# Designing a minibinder for an enterobacterial acid-resistance protein

How can one small protein suit a surface that mixes greasy side chains, acidic groups and exposed backbone? That is the problem posed by this site on the acid-resistance protein of Enterobacteriaceae. Nonpolar patches call for a close fit, while polar groups need partners to replace the water they give up.

Target sequence: MKKILGVIFTATLLSAPLAQAEAPNKVIGDWTCEDFVALQETSRPVAVSYANALNHKDKPDSAVLNVKDIETVTPVIYQACSQKPQQSFTTVVHQEWDKFKKHL

Starting binder, 64 residues: MSKKFKRGLKYLVRRAKSETEFIQYFIIYLIALSKKGKLERESYTFGEAKQIYKDLKKEVEAEN

Predicted complex (target, then binder):
């Protein structure tokens, strides 16, 4: 396991539930796409996974961590967020995840 | 789970300062294993990941 995991936690000690090193000092539900795009590459699938869980508002613990889906969707979300830096991150995750499931 | 996978998860348990930190390590670890063709199970719920942490933390603490 690489040192990148340690970096994920150092910047978020005050409030963020994901404890991401390069993340802004706010909860992931309040992120814009600009906040997501600024993450280190290894942190991006983690953020996508948690945003997907938040989009299951009533039962976030039931949200599924499917590794193949996360690997496939994360770069698509990154590209979409790069084009829409001011848009809500969780909204873009929801939109791109729905598109991904629709084309399965 | 295999003994090798369990040893890897225990390493993550020892490094994690919280349940949330473990789940972040867990997601990254699963992806790394998937890229190496070594992933034994492709999906978990967040609830399952939390339970794995709780169970393995008890084992790690009992070893000390």
């Amino acid at each position: 396991m690489k040192k990148i995991l340690g970096v994920i936690f150092t910047a978020t000690l005050l409030s963020a539930p994901l404890a991401q090193a390069e993340a802004p000092n706010k909860v992931i539900g309040d992120w814009t796409c600009e906040d997501f795009v600024a993450l280190q590459e290894t942190s991006r699938p983690v953020a996508v996974s948690y945003a997907n869980a938040l989009n299951h508002k009533d039962k976030p613990d039931s949200a599924v961590l499917n590794v193949k889906d996360i690997e496939t969707v994360t770069p698509v979300i990154y590209q979409a967020c790069s084009q829409k830096p001011q848009q809500s991150f969780t909204t873009v995750v929801h939109q791109e995840w729905d598109k991904f499931k629709k084309h399965l | 789970m295999s003994k090798k996978f369990k040893r890897g998860l225990k390493y993550l348990v020892r490094r994690a300062k919280s349940e949330t930190e473990f789940i972040q390590y867990f997601i990254i670890y699963l992806i790394a294993l998937s890229k190496k063709g070594k992933l034994e199970r492709e999906s978990y719920t967040f609830g399952e990941a939390k339970q794995i942490y709780k169970d393995l933390k008890k084992e790690v603490e009992a070893e000390n």

None of these binders has been made or tested, and their structures and binding effects are all computed predictions.

The binder has three helices, with a loop and a short strand between the second and third. Each variant is made from the working design, the best so far, and compared with it.

## The helices and the short strand

Binder Tyr25, in helix 2, rests against the target's Phe9, while Asp55 in helix 3 has no stable partner. What happens with Y25F and D55E together?

Prediction: The pair is tolerated, and the working design stays as it is. Neither new residue holds a steady contact, which suggests that the touch on Phe9 contributes little here.

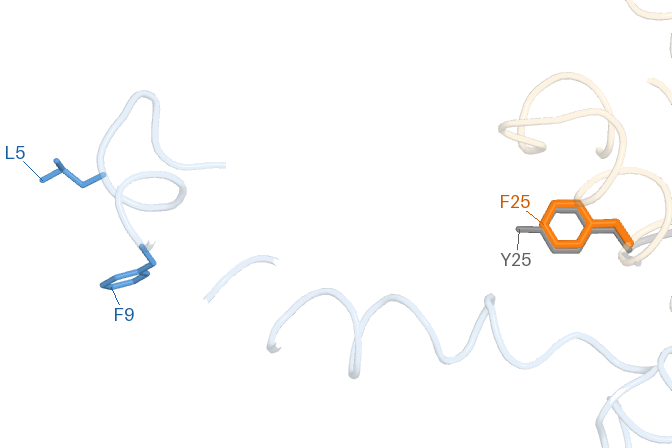
Y25F near target Leu5 and Phe9, with the old side chain gray, the new one orange and target residues blue. Dashes in these pictures mark polar contacts in a single prediction; only those that persist from model to model count as bonds in the text.

Phe46, in binder helix 3, nestles among the target's Ser49, Tyr50, Ala53, Asp61, Ala63 and Leu65, and makes backbone hydrogen bonds with Asp61 and Ala63. Tyr11 in helix 1 has no regular contact. How does the binder fare with Y11I and F46R?

Prediction: The effect is neutral, and neither edit is kept. Arg46 retains the backbone bonds but packs only on Ala53 and Asp61, while binder Ser34 loses its hydrogen bond to target Glu71. Ile11 reaches target Leu5 and may compensate, though the edits cannot be separated.

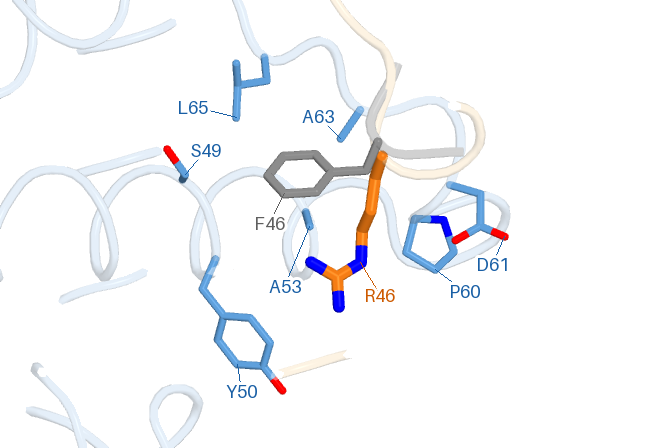
F46R among target Ser49, Tyr50, Ala53, Asp61, Ala63 and Leu65.

Thr20 in binder helix 2 grazes the target's Tyr50, and Tyr44 in the strand pairs its backbone with target Leu65. What follows from T20V with Y44N?

Prediction: This combination is damaging and is dropped. Asn44 preserves the pairing, Val20's backbone bonds to Tyr50, and binder Ser43 trades packing on target Asn66 for a hydrogen bond. These contacts do not explain the decline.

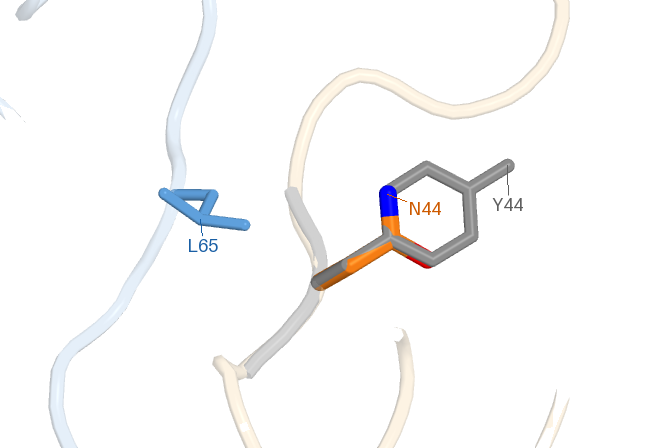
Y44N beside target Leu65.

Binder Tyr29 sits in helix 2 without a lasting target contact. Does Y29D, which swaps a ring for a negative charge, matter?

Prediction: The charge is tolerated but not adopted. Asp29 also finds no partner, probably explaining the indifference, although the binder shifts and its Gln24 settles against target Tyr50.

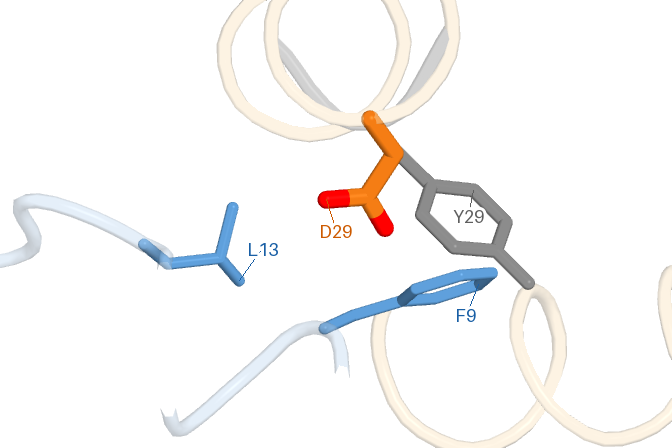
Y29D near target Phe9 and Leu13, with the old binder overlaid on the new pose.

Ala49 in binder helix 3 only brushes target Leu65. What does the extra bulk of A49V do?

Prediction: It is neutral, so alanine stays. Val49 makes no steady contact, so the added carbons apparently fill nothing useful. Elsewhere, binder Ser34 bonds to target Lys68, and binder Ser43 switches from packing to hydrogen bonding with Asn66.

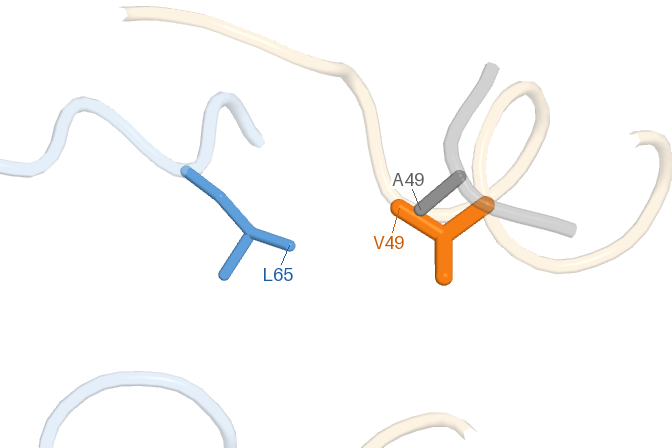
A49V next to target Leu65.

## Helix 2 and the target's Pro45, Val46 and Tyr50

Binder Thr20 lies at the edge of target Tyr50, and Lys54 in helix 3 has no steady partner. What comes of T20N with K54R?

Prediction: The pair is advantageous, and both edits enter the working design. Asn20 packs on Tyr50 and hydrogen-bonds to it through both backbone and side chain. The binder shifts, bringing its Ile27 against Tyr50 too. An amide suits tyrosine's mix of ring and hydroxyl, and Arg54 has no stable contact, so Asn20 is the likelier cause, though it is not tested alone.

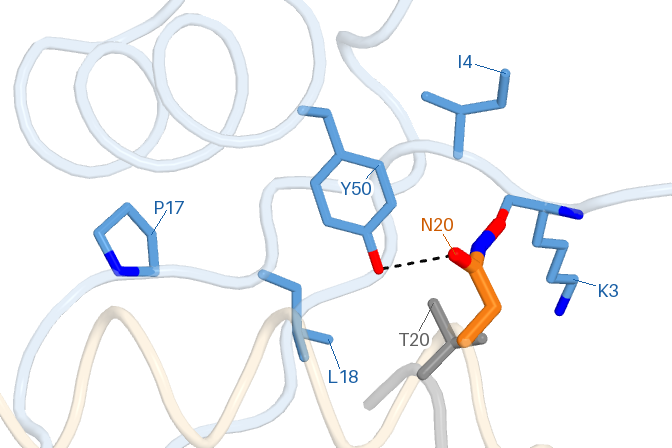
T20N with target Tyr50, Pro17 and Leu18.

Binder Gln24 now lies on target Val46 and Tyr50, while Leu39 in the loop covers target Val67. How do Q24I and L39K play out?

Prediction: Together they are damaging, and both are discarded. Ile24 keeps both partners, but Lys39 leaves Val67, which binder Glu42 now touches. In the shifted pose, binder Asn20 loses its packing and side-chain bond with Tyr50. Either this or exchanging a greasy contact for a charge could be responsible.

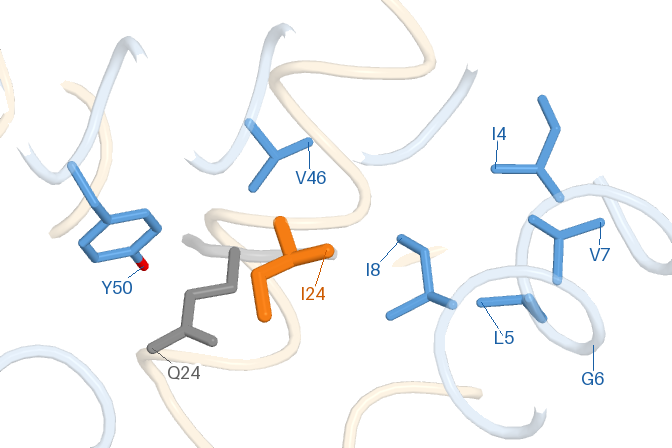
Q24I with target Val46 and Tyr50.

Ile31 in binder helix 2 contacts target Pro45 and Glu71. Gly47 in helix 3 makes a backbone bond with target Asp61. What if both grow, through I31Y and G47K?

Prediction: The larger pair proves damaging and is set aside. Both positions keep their contacts, and Lys47 adds packing on Asp61. The binder moves, perhaps to accommodate the bulk, but the contacts offer no clear cause.

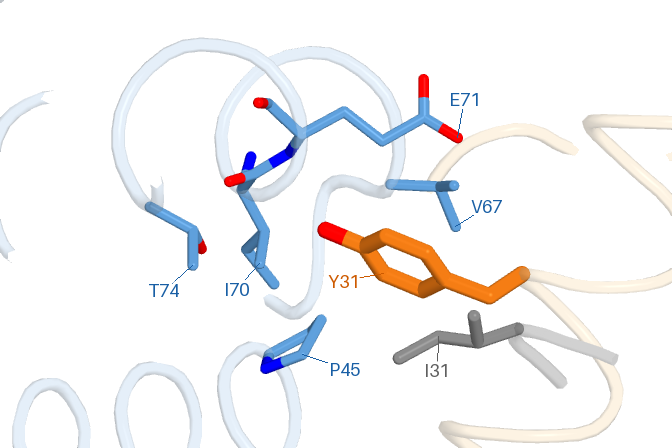
I31Y with target Pro45, Val67, Ile70 and Glu71.

Binder Ile28, also in helix 2, leans on target Val46. What is the effect of a polar replacement, I28Q?

Prediction: Glutamine is tolerated, without being carried forward. It still packs on Val46 and bonds to the backbone of target Thr42, while a shift costs binder Asn20 its packing on Tyr50. Gain and loss may cancel.

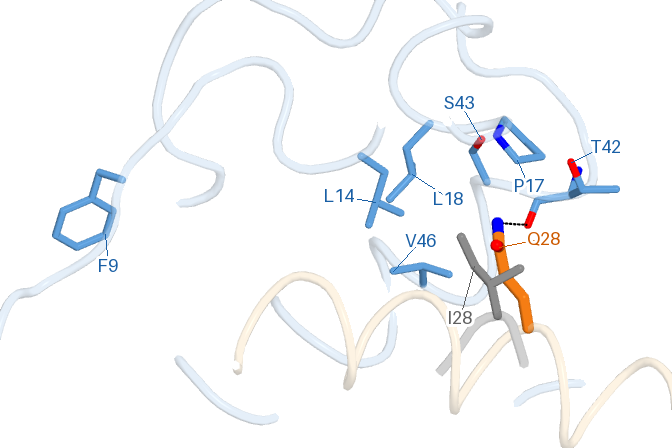
I28Q near target Thr42, Ser43 and Val46.

## Nonpolar side chains along the helices

Binder Tyr29 still has no steady partner. Does removing its hydroxyl with Y29F make a difference?

Prediction: The edit is neutral and is not retained. The pose moves, but Phe29 stays unengaged. Since aspartate is also accepted, this position seems to matter little to the interface.

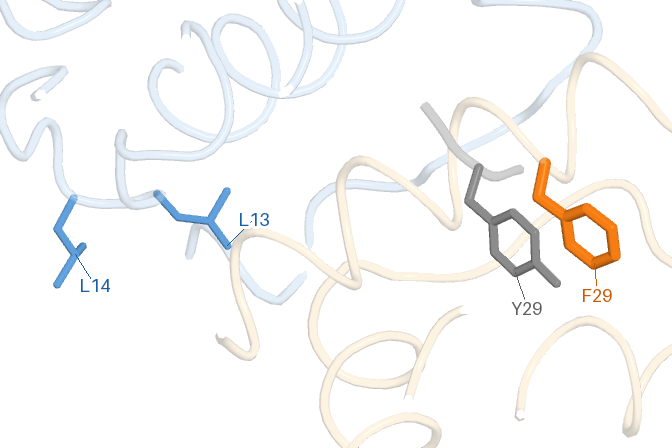
Y29F near target Leu13 and Leu14.

In the middle of helix 2, binder Ile27 touches target Val46, Tyr50 and Leu65. How does the interface respond to I27S?

Prediction: Serine is severely damaging, so isoleucine remains. The binder shifts, and Ser27 merely skims target Ser49 and Leu65. A small polar group probably leaves a gap where a branched hydrocarbon joined the target's helix and strand surfaces.

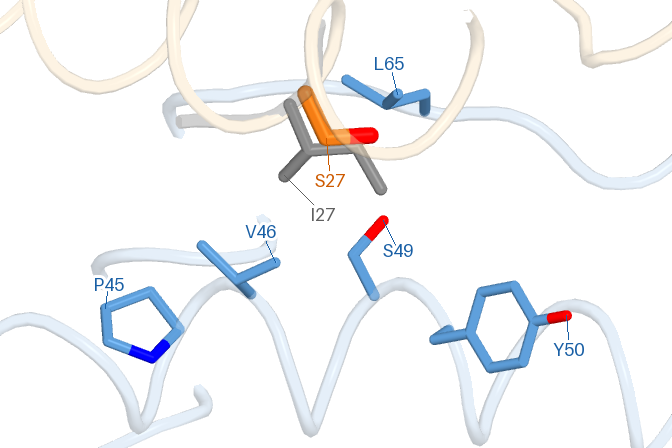
I27S among target Pro45, Val46, Ser49, Tyr50 and Leu65.

In the working design, Tyr11 of binder helix 1 rests on target Thr10. What does Y11T change?

Prediction: The smaller residue is tolerated but goes no further. The pose adjusts and Thr11 has no lasting contact, suggesting that this helix 1 contact is dispensable.

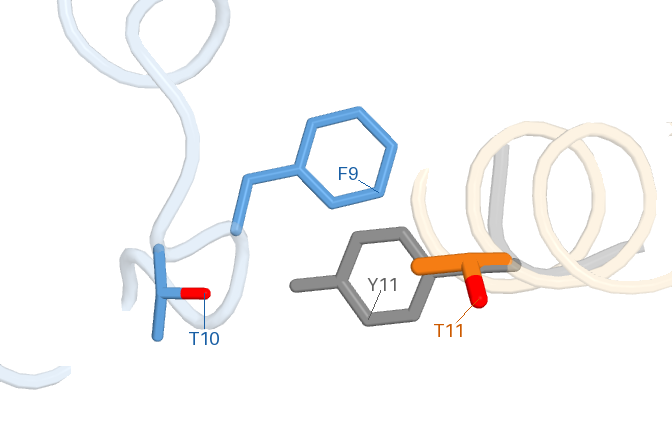
Y11T near target Phe9 and Thr10.

Binder Phe46 still occupies its site between the target's Ser49, Tyr50, Ala53, Asp61, Ala63 and Leu65. What about F46Q on its own?

Prediction: This edit is damaging and is rejected. Like arginine earlier, Gln46 keeps the backbone bonds and packs only on Ala53 and Asp61. Here, though, binder Ile23 and Ile27 also slip off Tyr50, while binder Tyr11 and Arg15 reach target Phe9 and Leu14. The wider loss around Tyr50 may explain why this variant suffers when the arginine one does not, although their other residues also differ.

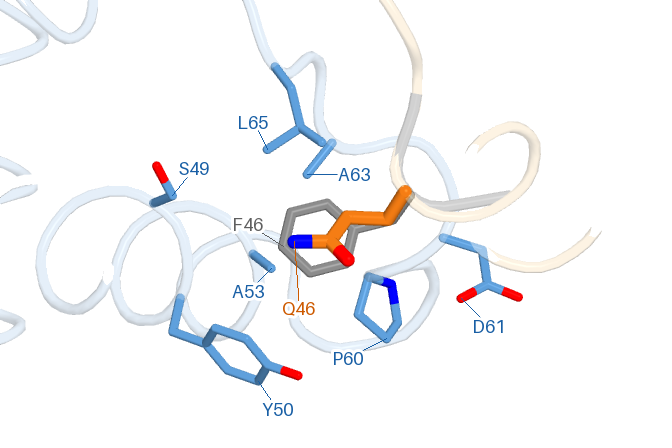
F46Q among target Ser49, Tyr50, Ala53, Asp61, Ala63 and Leu65.

## Helix 2, the strand and helix 3

Binder Gln24 spans target Val46 and Tyr50, and binder Ser43 in the strand hydrogen-bonds to target Asn66. Where do Q24R and S43N lead?

Prediction: The variant is strongly damaging, and neither edit survives. Asn43 keeps the bond and adds packing on target Val64 and Asn66. Arg24 holds only Val46, and binder Asn20 and Ile27 stop packing on Tyr50. Disruption around that ring is a plausible cause, but the edits are not separated.

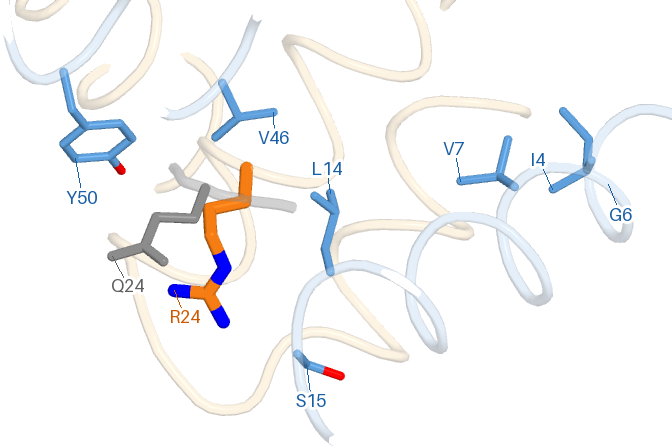
Q24R with target Val46 and Tyr50.

Leucine is close to glutamine in size but has no amide. What does Q24L alone do to the binder's contact with target Val46 and Tyr50?

Prediction: It is severely damaging, and glutamine stays. Leu24 touches only Val46, and binder Asn20 loses its packing and side-chain bond with Tyr50. Every variant at position 24 loosens Asn20's contact, so glutamine may help organize the side chains around that ring.

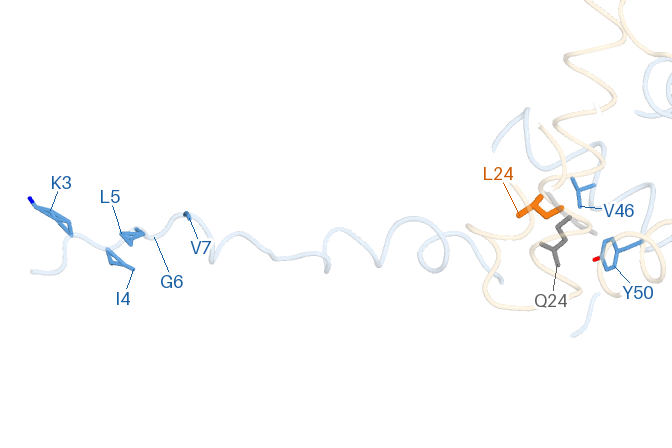
Q24L with target Val46 and Tyr50.

Binder Leu30 in helix 2 packs on target Val67, and binder Lys50 in helix 3 lies against target Asp61 in a salt bridge. What results from L30M with K50N?

Prediction: The two are damaging together and are left behind. Met30 keeps Val67, but Asn50 gives up Asp61 and meets target Phe9. In the altered pose, binder Asn20 gains contacts with target Ala16 and Pro17, and Gln24 with Ala19. Losing the charge pair is the likelier cost, though methionine may contribute.

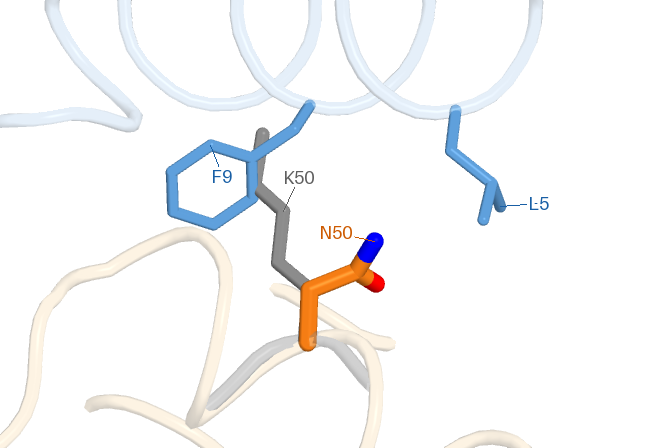
K50N near target Leu5 and Phe9, with the old binder overlaid on the new pose.

## Helix 2 and the adjoining loop

Binder Asn20 packs on and bonds to target Tyr50, while Ile28 rests on target Val46. How do N20S and I28Y compare?

Prediction: They are damaging as a pair and are not kept. Tyr28 retains Val46, packs on target Thr42 and bonds to target Thr42 and Ser43. Ser20 keeps the hydrogen bonds to Tyr50 but not the packing. Binder Ile27 also leaves Tyr50, and Ser34 loses its bond to target Glu71. The new contacts apparently fail to repay these losses.

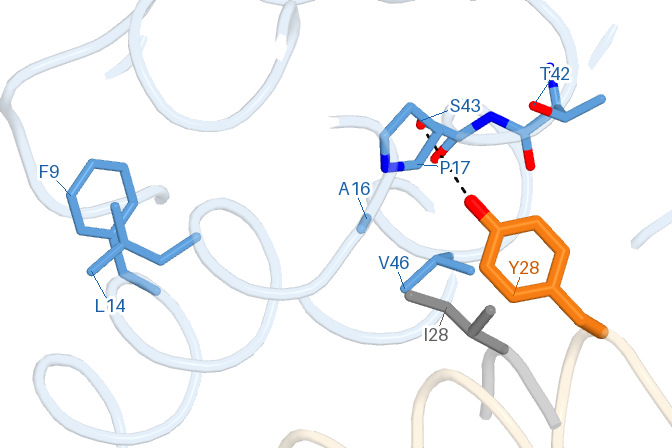
I28Y near target Thr42, Ser43 and Val46.

Binder Tyr25 has no steady contact in the working design. What does the flexible side chain of Y25M bring?

Prediction: The result is neutral, leaving tyrosine in place. The pose shifts and Met25 reaches target Leu13. As with phenylalanine here, changing the contacts with this target helix seems to count for little.

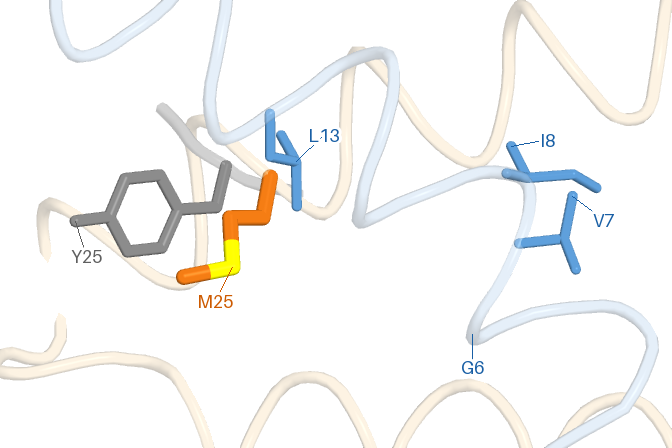
Y25M near target Ile8 and Leu13.

Glu42, in the binder's loop, makes a backbone bond with target Val67, packs on target Lys68 and bonds to its backbone. What happens when E42G removes the side chain?

Prediction: The edit is advantageous and joins the working design. Gly42 keeps only the backbone bond with Val67, and the binder shifts. The lost contacts cannot explain a gain, but glycine's freedom to bend may let the loop and strand settle more comfortably.

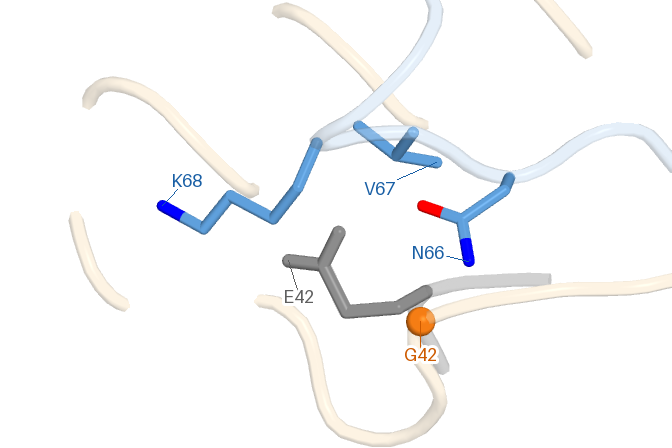
E42G beside target Asn66, Val67 and Lys68.

## What this target wants

The best design carries T20N, K54R and E42G. It is predicted to improve on the starting binder, and its interface is modelled with confidence.

Final binder: MSKKFKRGLKYLVRRAKSENEFIQYFIIYLIALSKKGKLERGSYTFGEAKQIYRDLKKEVEAEN

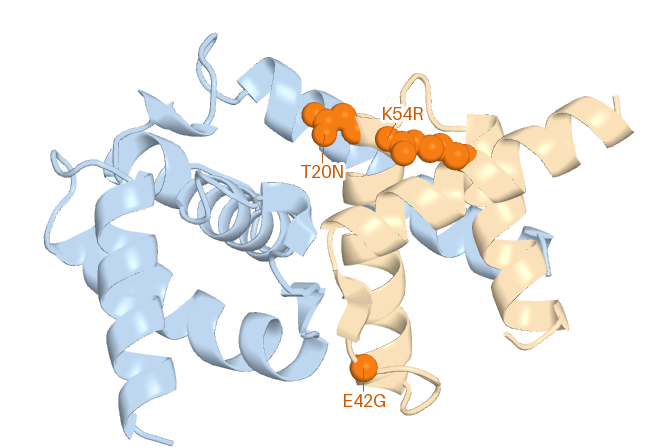
The final complex, with the target pale blue, the binder pale orange and side chains that differ from the start as orange spheres.

The predictions favor close packing of helix 2 around the target's Val46 and Tyr50. The clearest needs are a sizeable nonpolar residue at binder position 27, as isoleucine provides, and glutamine at 24. Asn20 adds hydrogen bonds to Tyr50, with Ile23 packed alongside. Binder Phe46 covers the neighboring site by Ala53 and Leu65 and fares better than glutamine, although arginine is tolerated in one paired variant.

They also favor backbone pairing, from binder positions 42, 44, 46 and 47 to target Val67, Leu65, Ala63 and Asp61, with glycine preferred over glutamate at 42. Paired variants give weaker support for keeping binder Leu39 against target Val67 and binder Lys50 opposite Asp61. Binder positions 11, 25, 29 and 49 accept the replacements tried, and 28 accepts glutamine.

The edits to avoid, by these predictions, are a small polar residue at 27, leucine at 24, and combinations that strip several contacts from target Tyr50. Extra contacts at the margins are not predicted to make up for such losses.